The target is ubiquitinyl hydrolase 1: MPHWECAIEGDTDRFDRVEDLIIHQATEHERIECQVCGTVLPDGYFAIRHAFDEHSRAEYVRAYDATSDEVRRREKIKEAIEDEADINEVIDRLEGNGPRA

The starting binder is a nanobody, numbered sequentially along its chain: EVQLVESGGGVVQPGGSLRLSCAASGFAVEDAIMYWYRQAAGIERELIASINILGETNYADSVKGRFTISRDNSENTMYLQMNSLRAEDTGLYYCVKLPKNKNPMVYPSAPRHWGQGTLVTVSS

A model of the two together, with the target as the first chain:
């Protein structure tokens, strides 16, 4: 079966469920600041979602010093996660209400 | 290479004003989130002002209404206008640029760099 890899620099942990990946990213890595607006966020999926949901492509390119290919790659990662993930489960688990991995 | 040079500090009386400058090279000031920090003797560095790439500003409660962060894109310089200065504003003032992180799924690639700062002394 395909495994989700953390991909946060230096971390090669793998997960069968994408929800476990997102929880890992949010809880085991330091929070980051959005390069556009400075909002402090969990690294990984939530940081990517924020950047694409809250900011224009032009703002993203300026702030992240990103190429078009880098932007498309991150969009595809966001879409792949969202196609598979139960985001409500992730939110519930981060608030201490969710199911066990 | 990224360089930030603070200037404009000095000795002023309470109620006075100063304008600090942060001359930047290696990047455009309008393309990065930038900060002013200050540090009084024996105290942790305090974030006092920020400006993001959208032009939105934020201030610590201790300076709100008295200090104004701004930038001049043609001079590639950030400023801190400090009015109604008080003795407790005495300290070293640093400008800082948010380090670039090209990928939100990658932790910050470089630590923040602290220069020598510019000294502000408020005394009668």

All structures and binding effects here are computed predictions, not experimental findings.

The first design changes the binder by I33F, and the predicted result is weaker binding. Ile33, in the binder's CDR1 loop, rests against the target's Gln35 and Cys37. With phenylalanine there is no reliable model of the complex, so we can only infer that the ring fits this spot poorly.

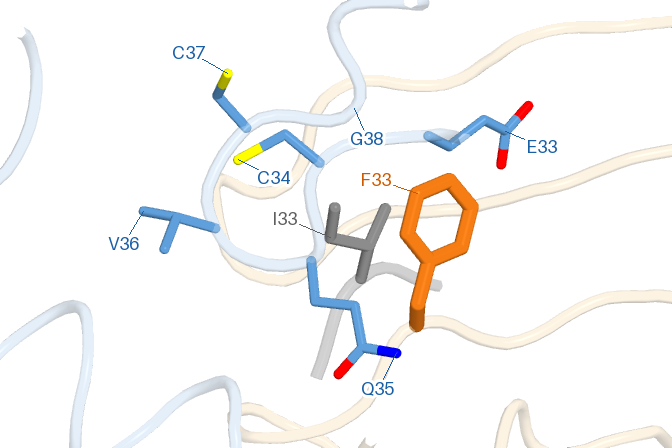
I33F beside target Gln35 and Cys37, with the old side chain in gray, the new one in orange and target residues in blue. Here and below, any dashes link polar atoms that lie close in one sampled model; the text counts only contacts that most of the models share.

The N52S+Y107L change is predicted to hurt binding. Asn52 in CDR2 hydrogen-bonds to the backbone of target Cys37, while Tyr107 in CDR3 only grazes target Glu9. Serine may be too short to keep that bond, but the new contacts are uncertain and either mutation could be responsible.

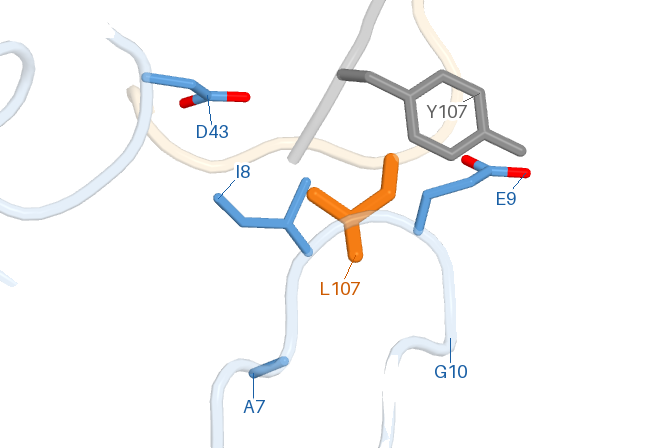
Y107L near target Ile8, Glu9 and Asp43.

Relative to the baseline, still the starting sequence, D31Y+R112Y makes the nanobody a poorer predicted binder. Its Asp31 forms a salt bridge with target Arg62, and its Arg112 forms another with target Glu33. Neutral tyrosines cannot reproduce either charge pair, although without a dependable structure or separate mutations we cannot say which loss matters.

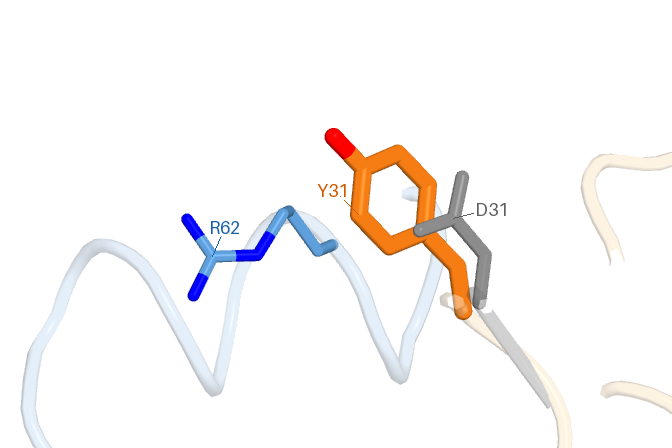
D31Y next to target Arg62.

With N52L+I53V, the modelled complex seems more loosely bound. In the baseline, binder Ile53 makes a backbone-to-backbone hydrogen bond with target Val36 and nestles against Val36 and Ala63. Valine trims that side chain, while leucine removes the amide that Asn52 offers to target Cys37. The missing amide is a plausible cause, but the variant's placement is unclear.

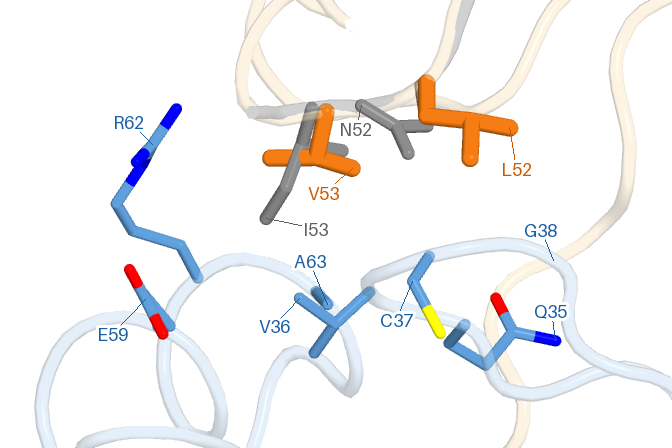
N52L+I53V laid onto the baseline's pose, near target Val36, Cys37 and Ala63.

Changing the binder by I33F+K102S impairs predicted binding. The bulky ring returns at position 33, and serine removes the charge that binder Lys102 pairs with target Asp65. No trustworthy structure emerges. Since I33F is unfavorable alone, this design says little about K102S.

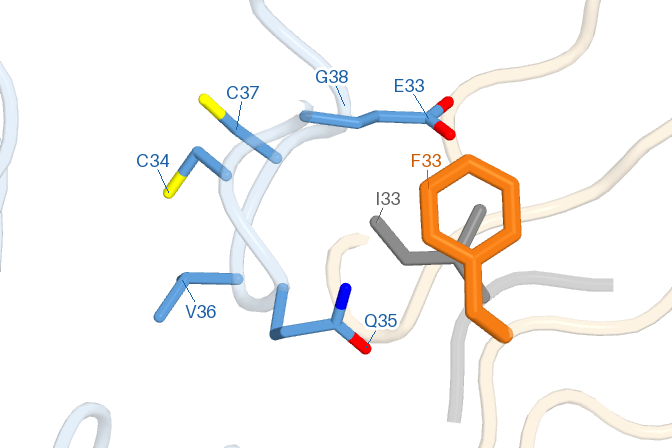
I33F alongside the target stretch from Glu33 to Gly38.

The I33D+I53V pair is expected to hurt binding. Aspartate puts a charge where the binder's nonpolar Ile33 meets target Gln35 and Cys37, and valine shortens the side chain facing target Val36. Burying an unpaired charge is usually costly, though that remains a guess because the binding geometry is unresolved.

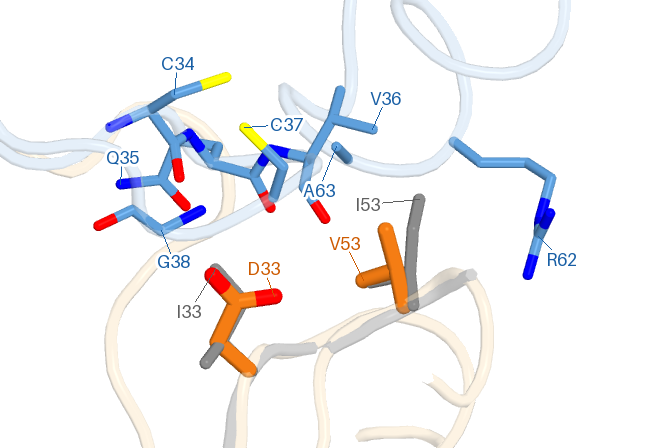
I33D+I53V overlaid on the baseline's pose, with target Gln35, Val36, Cys37 and Ala63.

Compared with the baseline, N52Q gives a poorer predicted binder. Glutamine keeps the amide of Asn52 but holds it one carbon farther out. The variant cannot be placed reliably, yet the result suggests that the hydrogen bond to the backbone of target Cys37 depends on length as well as chemistry.

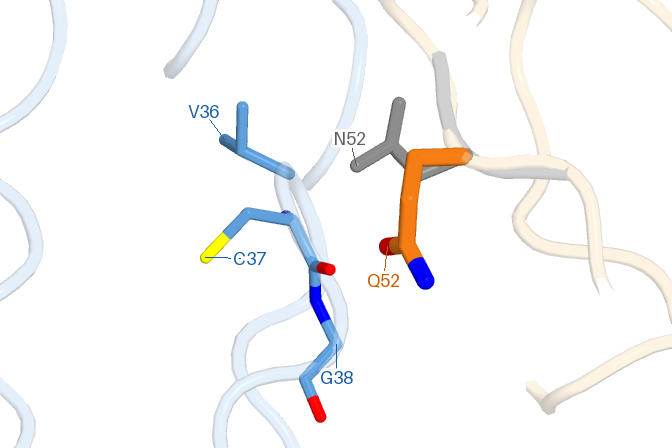
N52Q laid onto the baseline's pose, beside target Val36, Cys37 and Gly38.

With K102R, the modelled complex seems about as tightly bound as before. Arginine trades the lysine's salt bridge to target Asp65 for one to Glu70. Binder Lys100 picks up Asp65 and gives up its hydrogen bond to the backbone of target Arg62. These exchanges appear to cancel, and the starting sequence remains the baseline.

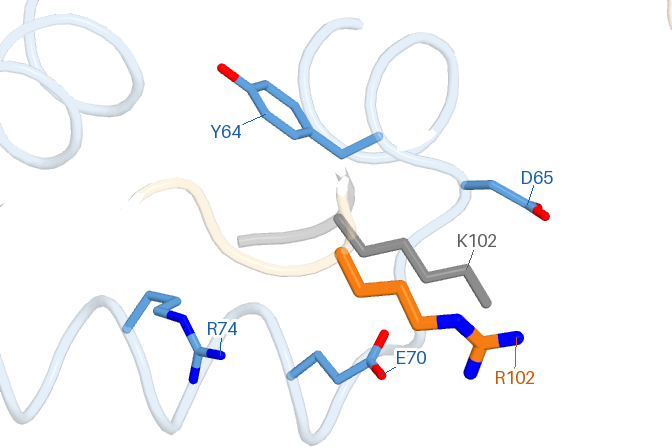
K102R near target Asp65, Glu70 and Arg74.

The next design carries N103G in CDR3, and predicted binding improves. Binder Asn103 hydrogen-bonds to target Arg74, whereas glycine merely brushes Tyr60 and Tyr64. The gains come from its neighbors: Pro104 now meets target Tyr60 and bonds through its backbone to Arg74, and the backbone of Met105 bonds to target Asp43. Small, flexible glycine probably lets the loop settle closer. This design becomes the baseline.

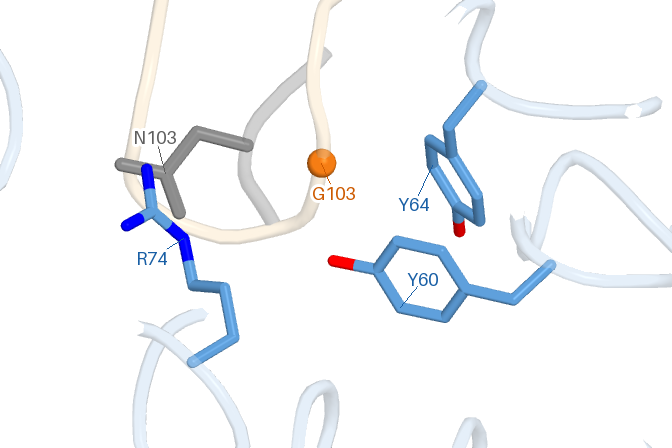
N103G with target Tyr60, Tyr64 and Arg74.

Adding N101S+Y107R is predicted to help binding. Binder position 101 keeps its backbone hydrogen bond to target Gln35. Arg107 lies against target Glu9, as the tyrosine does in the baseline, and adds a backbone hydrogen bond to it. Nearby, binder Lys100 gains a bond to the backbone of target Ala63, and Lys102 a salt bridge to Asp65. A positive charge may suit the acidic surroundings of position 107, but neither mutation is tested alone. Both join the baseline.

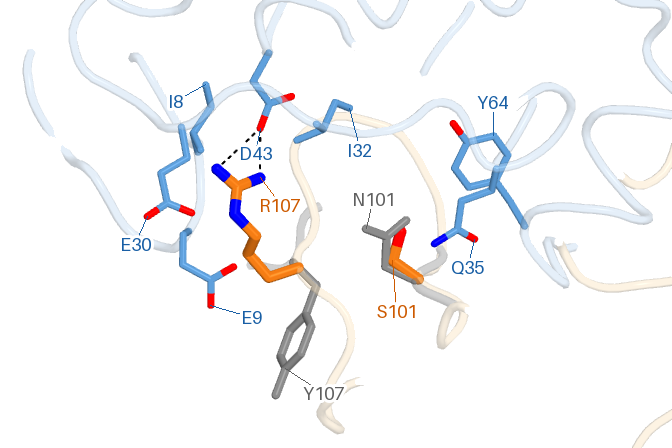
N101S+Y107R near target Glu9, Glu30, Gln35 and Asp43.

Against this new baseline, R107K yields a roughly equivalent predicted binder. Lysine stays in contact with target Glu9, replacing the backbone hydrogen bond with a salt bridge. Either long, positive side chain seems acceptable here, and Arg107 stays.

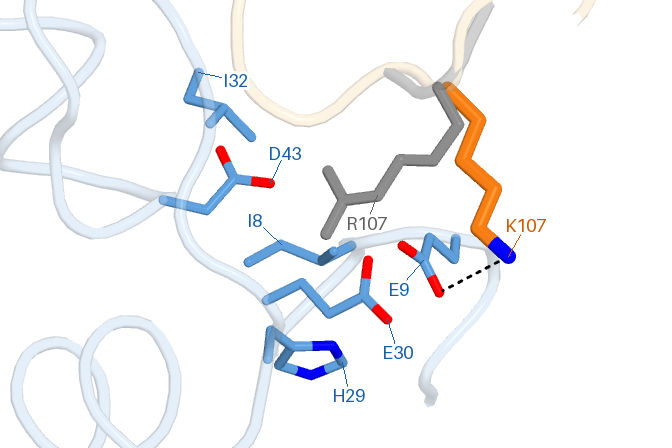
R107K beside target Glu9, Glu30 and Asp43.

With I33T+R112K, the computed complex looks more loosely held. Binder Thr33 only skims the target around Gln35, losing the close fit of isoleucine. Lys112 keeps a positive charge but finds no lasting partner, so the salt bridge to target Glu33 disappears. Either loss could explain the decline.

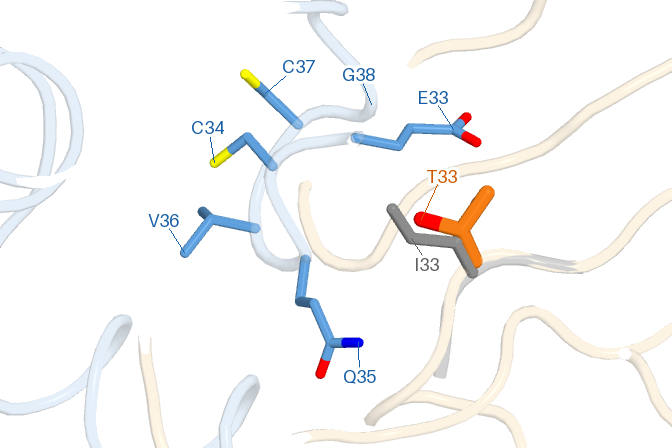
I33T near target Glu33, Gln35 and Gly38.

The binder is changed by K102M+G103W, and predicted binding falls sharply. Methionine cannot form the salt bridge that Lys102 makes with target Asp65, and tryptophan puts the largest side chain where glycine sits beside target Tyr60 and Tyr64. Crowding and lost charge are both plausible causes, but there is no credible structure to check.

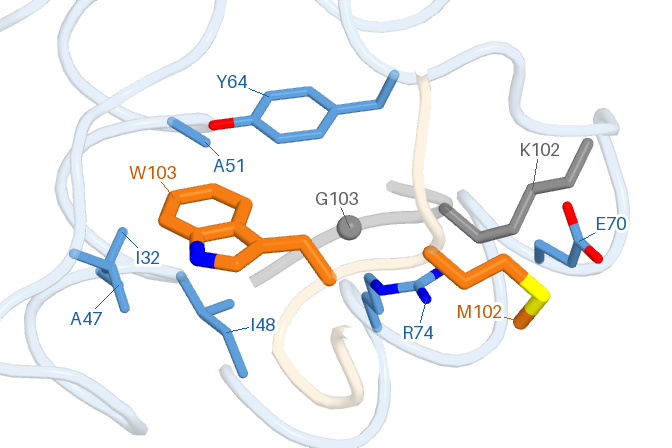
K102M+G103W among target Ile48, Tyr64, Glu70 and Arg74.

The single mutation G103K is predicted to hurt binding badly. Lysine makes a backbone hydrogen bond to target Gln35 but presses its positive charge against target Arg74. Binder Met105 loses its contact with Ile8 and its bond to Asp43, and Lys100 no longer rests on target Ala63. New contacts, including a salt bridge from binder Arg107 to Glu9, do not compensate. Repulsion and a displaced loop are the likely causes, and Gly103 stays.

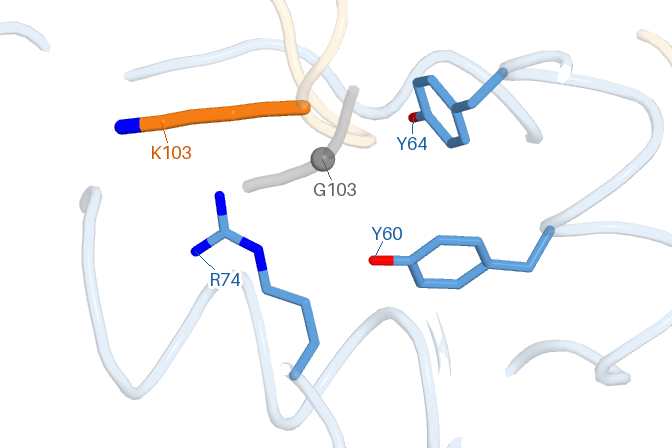
G103K beside target Tyr60, Tyr64 and Arg74.

Relative to the baseline, I33T+I53F makes a far poorer predicted binder. Threonine shrinks the nonpolar surface facing target Gln35 and Cys37, while phenylalanine adds bulk where binder Ile53 fits among target Val36, Arg62 and Ala63. One site may be underfilled and the other overfilled, though the new arrangement is too uncertain to tell.

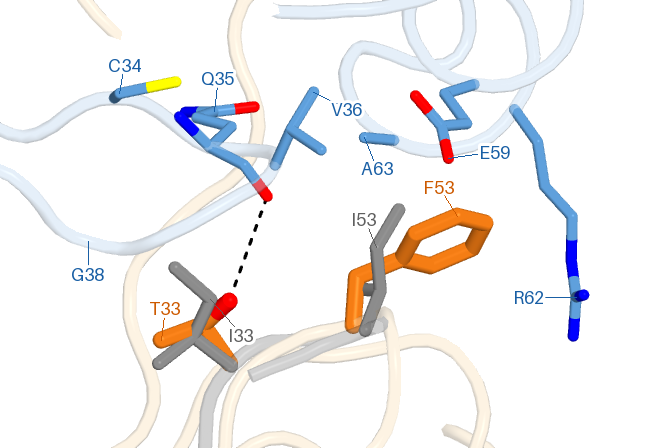
I33T+I53F with target Gln35, Val36, Arg62 and Ala63.

With I53V+R112Y, the modelled complex seems more tightly bound. Binder Val53 keeps the backbone hydrogen bonds to target Val36 and Arg62 and still touches Val36 and Ala63, but no longer leans on Arg62. Tyr112 replaces the salt bridge to target Glu33 with a hydrogen bond. These contacts do not readily explain the gain, and neither mutation can take sole credit. Both are kept, and their earlier poor showings may reflect the mutations that accompanied them.

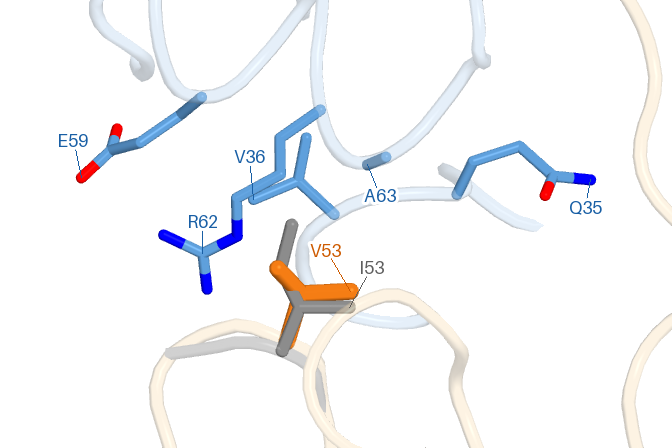
I53V near target Val36, Arg62 and Ala63.

The best design overall carries I53V+N101S+N103G+Y107R+R112Y and is predicted to bind far better than the start, with a confidently modelled interface: EVQLVESGGGVVQPGGSLRLSCAASGFAVEDAIMYWYRQAAGIERELIASINVLGETNYADSVKGRFTISRDNSENTMYLQMNSLRAEDTGLYYCVKLPKSKGPMVRPSAPYHWGQGTLVTVSS

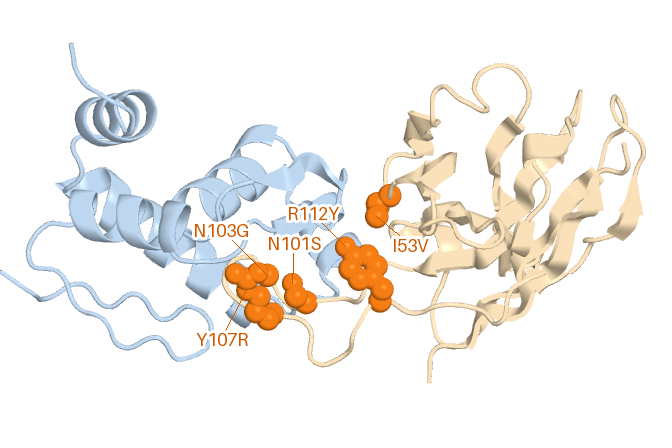
The whole final complex, with the target in pale blue, the binder in pale orange and side chains that differ from the start as orange spheres.

Against this target, the predictions favor a closely sized fit along the stretch from Gln35 to Cys37. On the binder, that means isoleucine at 33, the short amide of asparagine at 52 and a compact branched residue at 53, supported by Leu54 and Leu98. Binder Asp31 supplies a negative charge for target Arg62, while Tyr35 and Tyr112 offer hydrogen bonds to target Glu33.

In CDR3, they favor glycine at 103, which appears to let Pro104 and Met105 settle onto the largely nonpolar patch around target Ile8, Ile48, Tyr60 and Tyr64. Lysine or arginine suits binder positions 102 and 107, the first facing target Asp65 and Glu70, the second Glu9 and Asp43.

They argue against phenylalanine at 33, a longer amide at 52 and especially a long, positive side chain at 103 beside target Arg74. Polar residues at 33, aromatic rings at 53 or 103, and removal of the charge at 31 or 102 also look unfavorable, though that evidence comes only from paired mutations.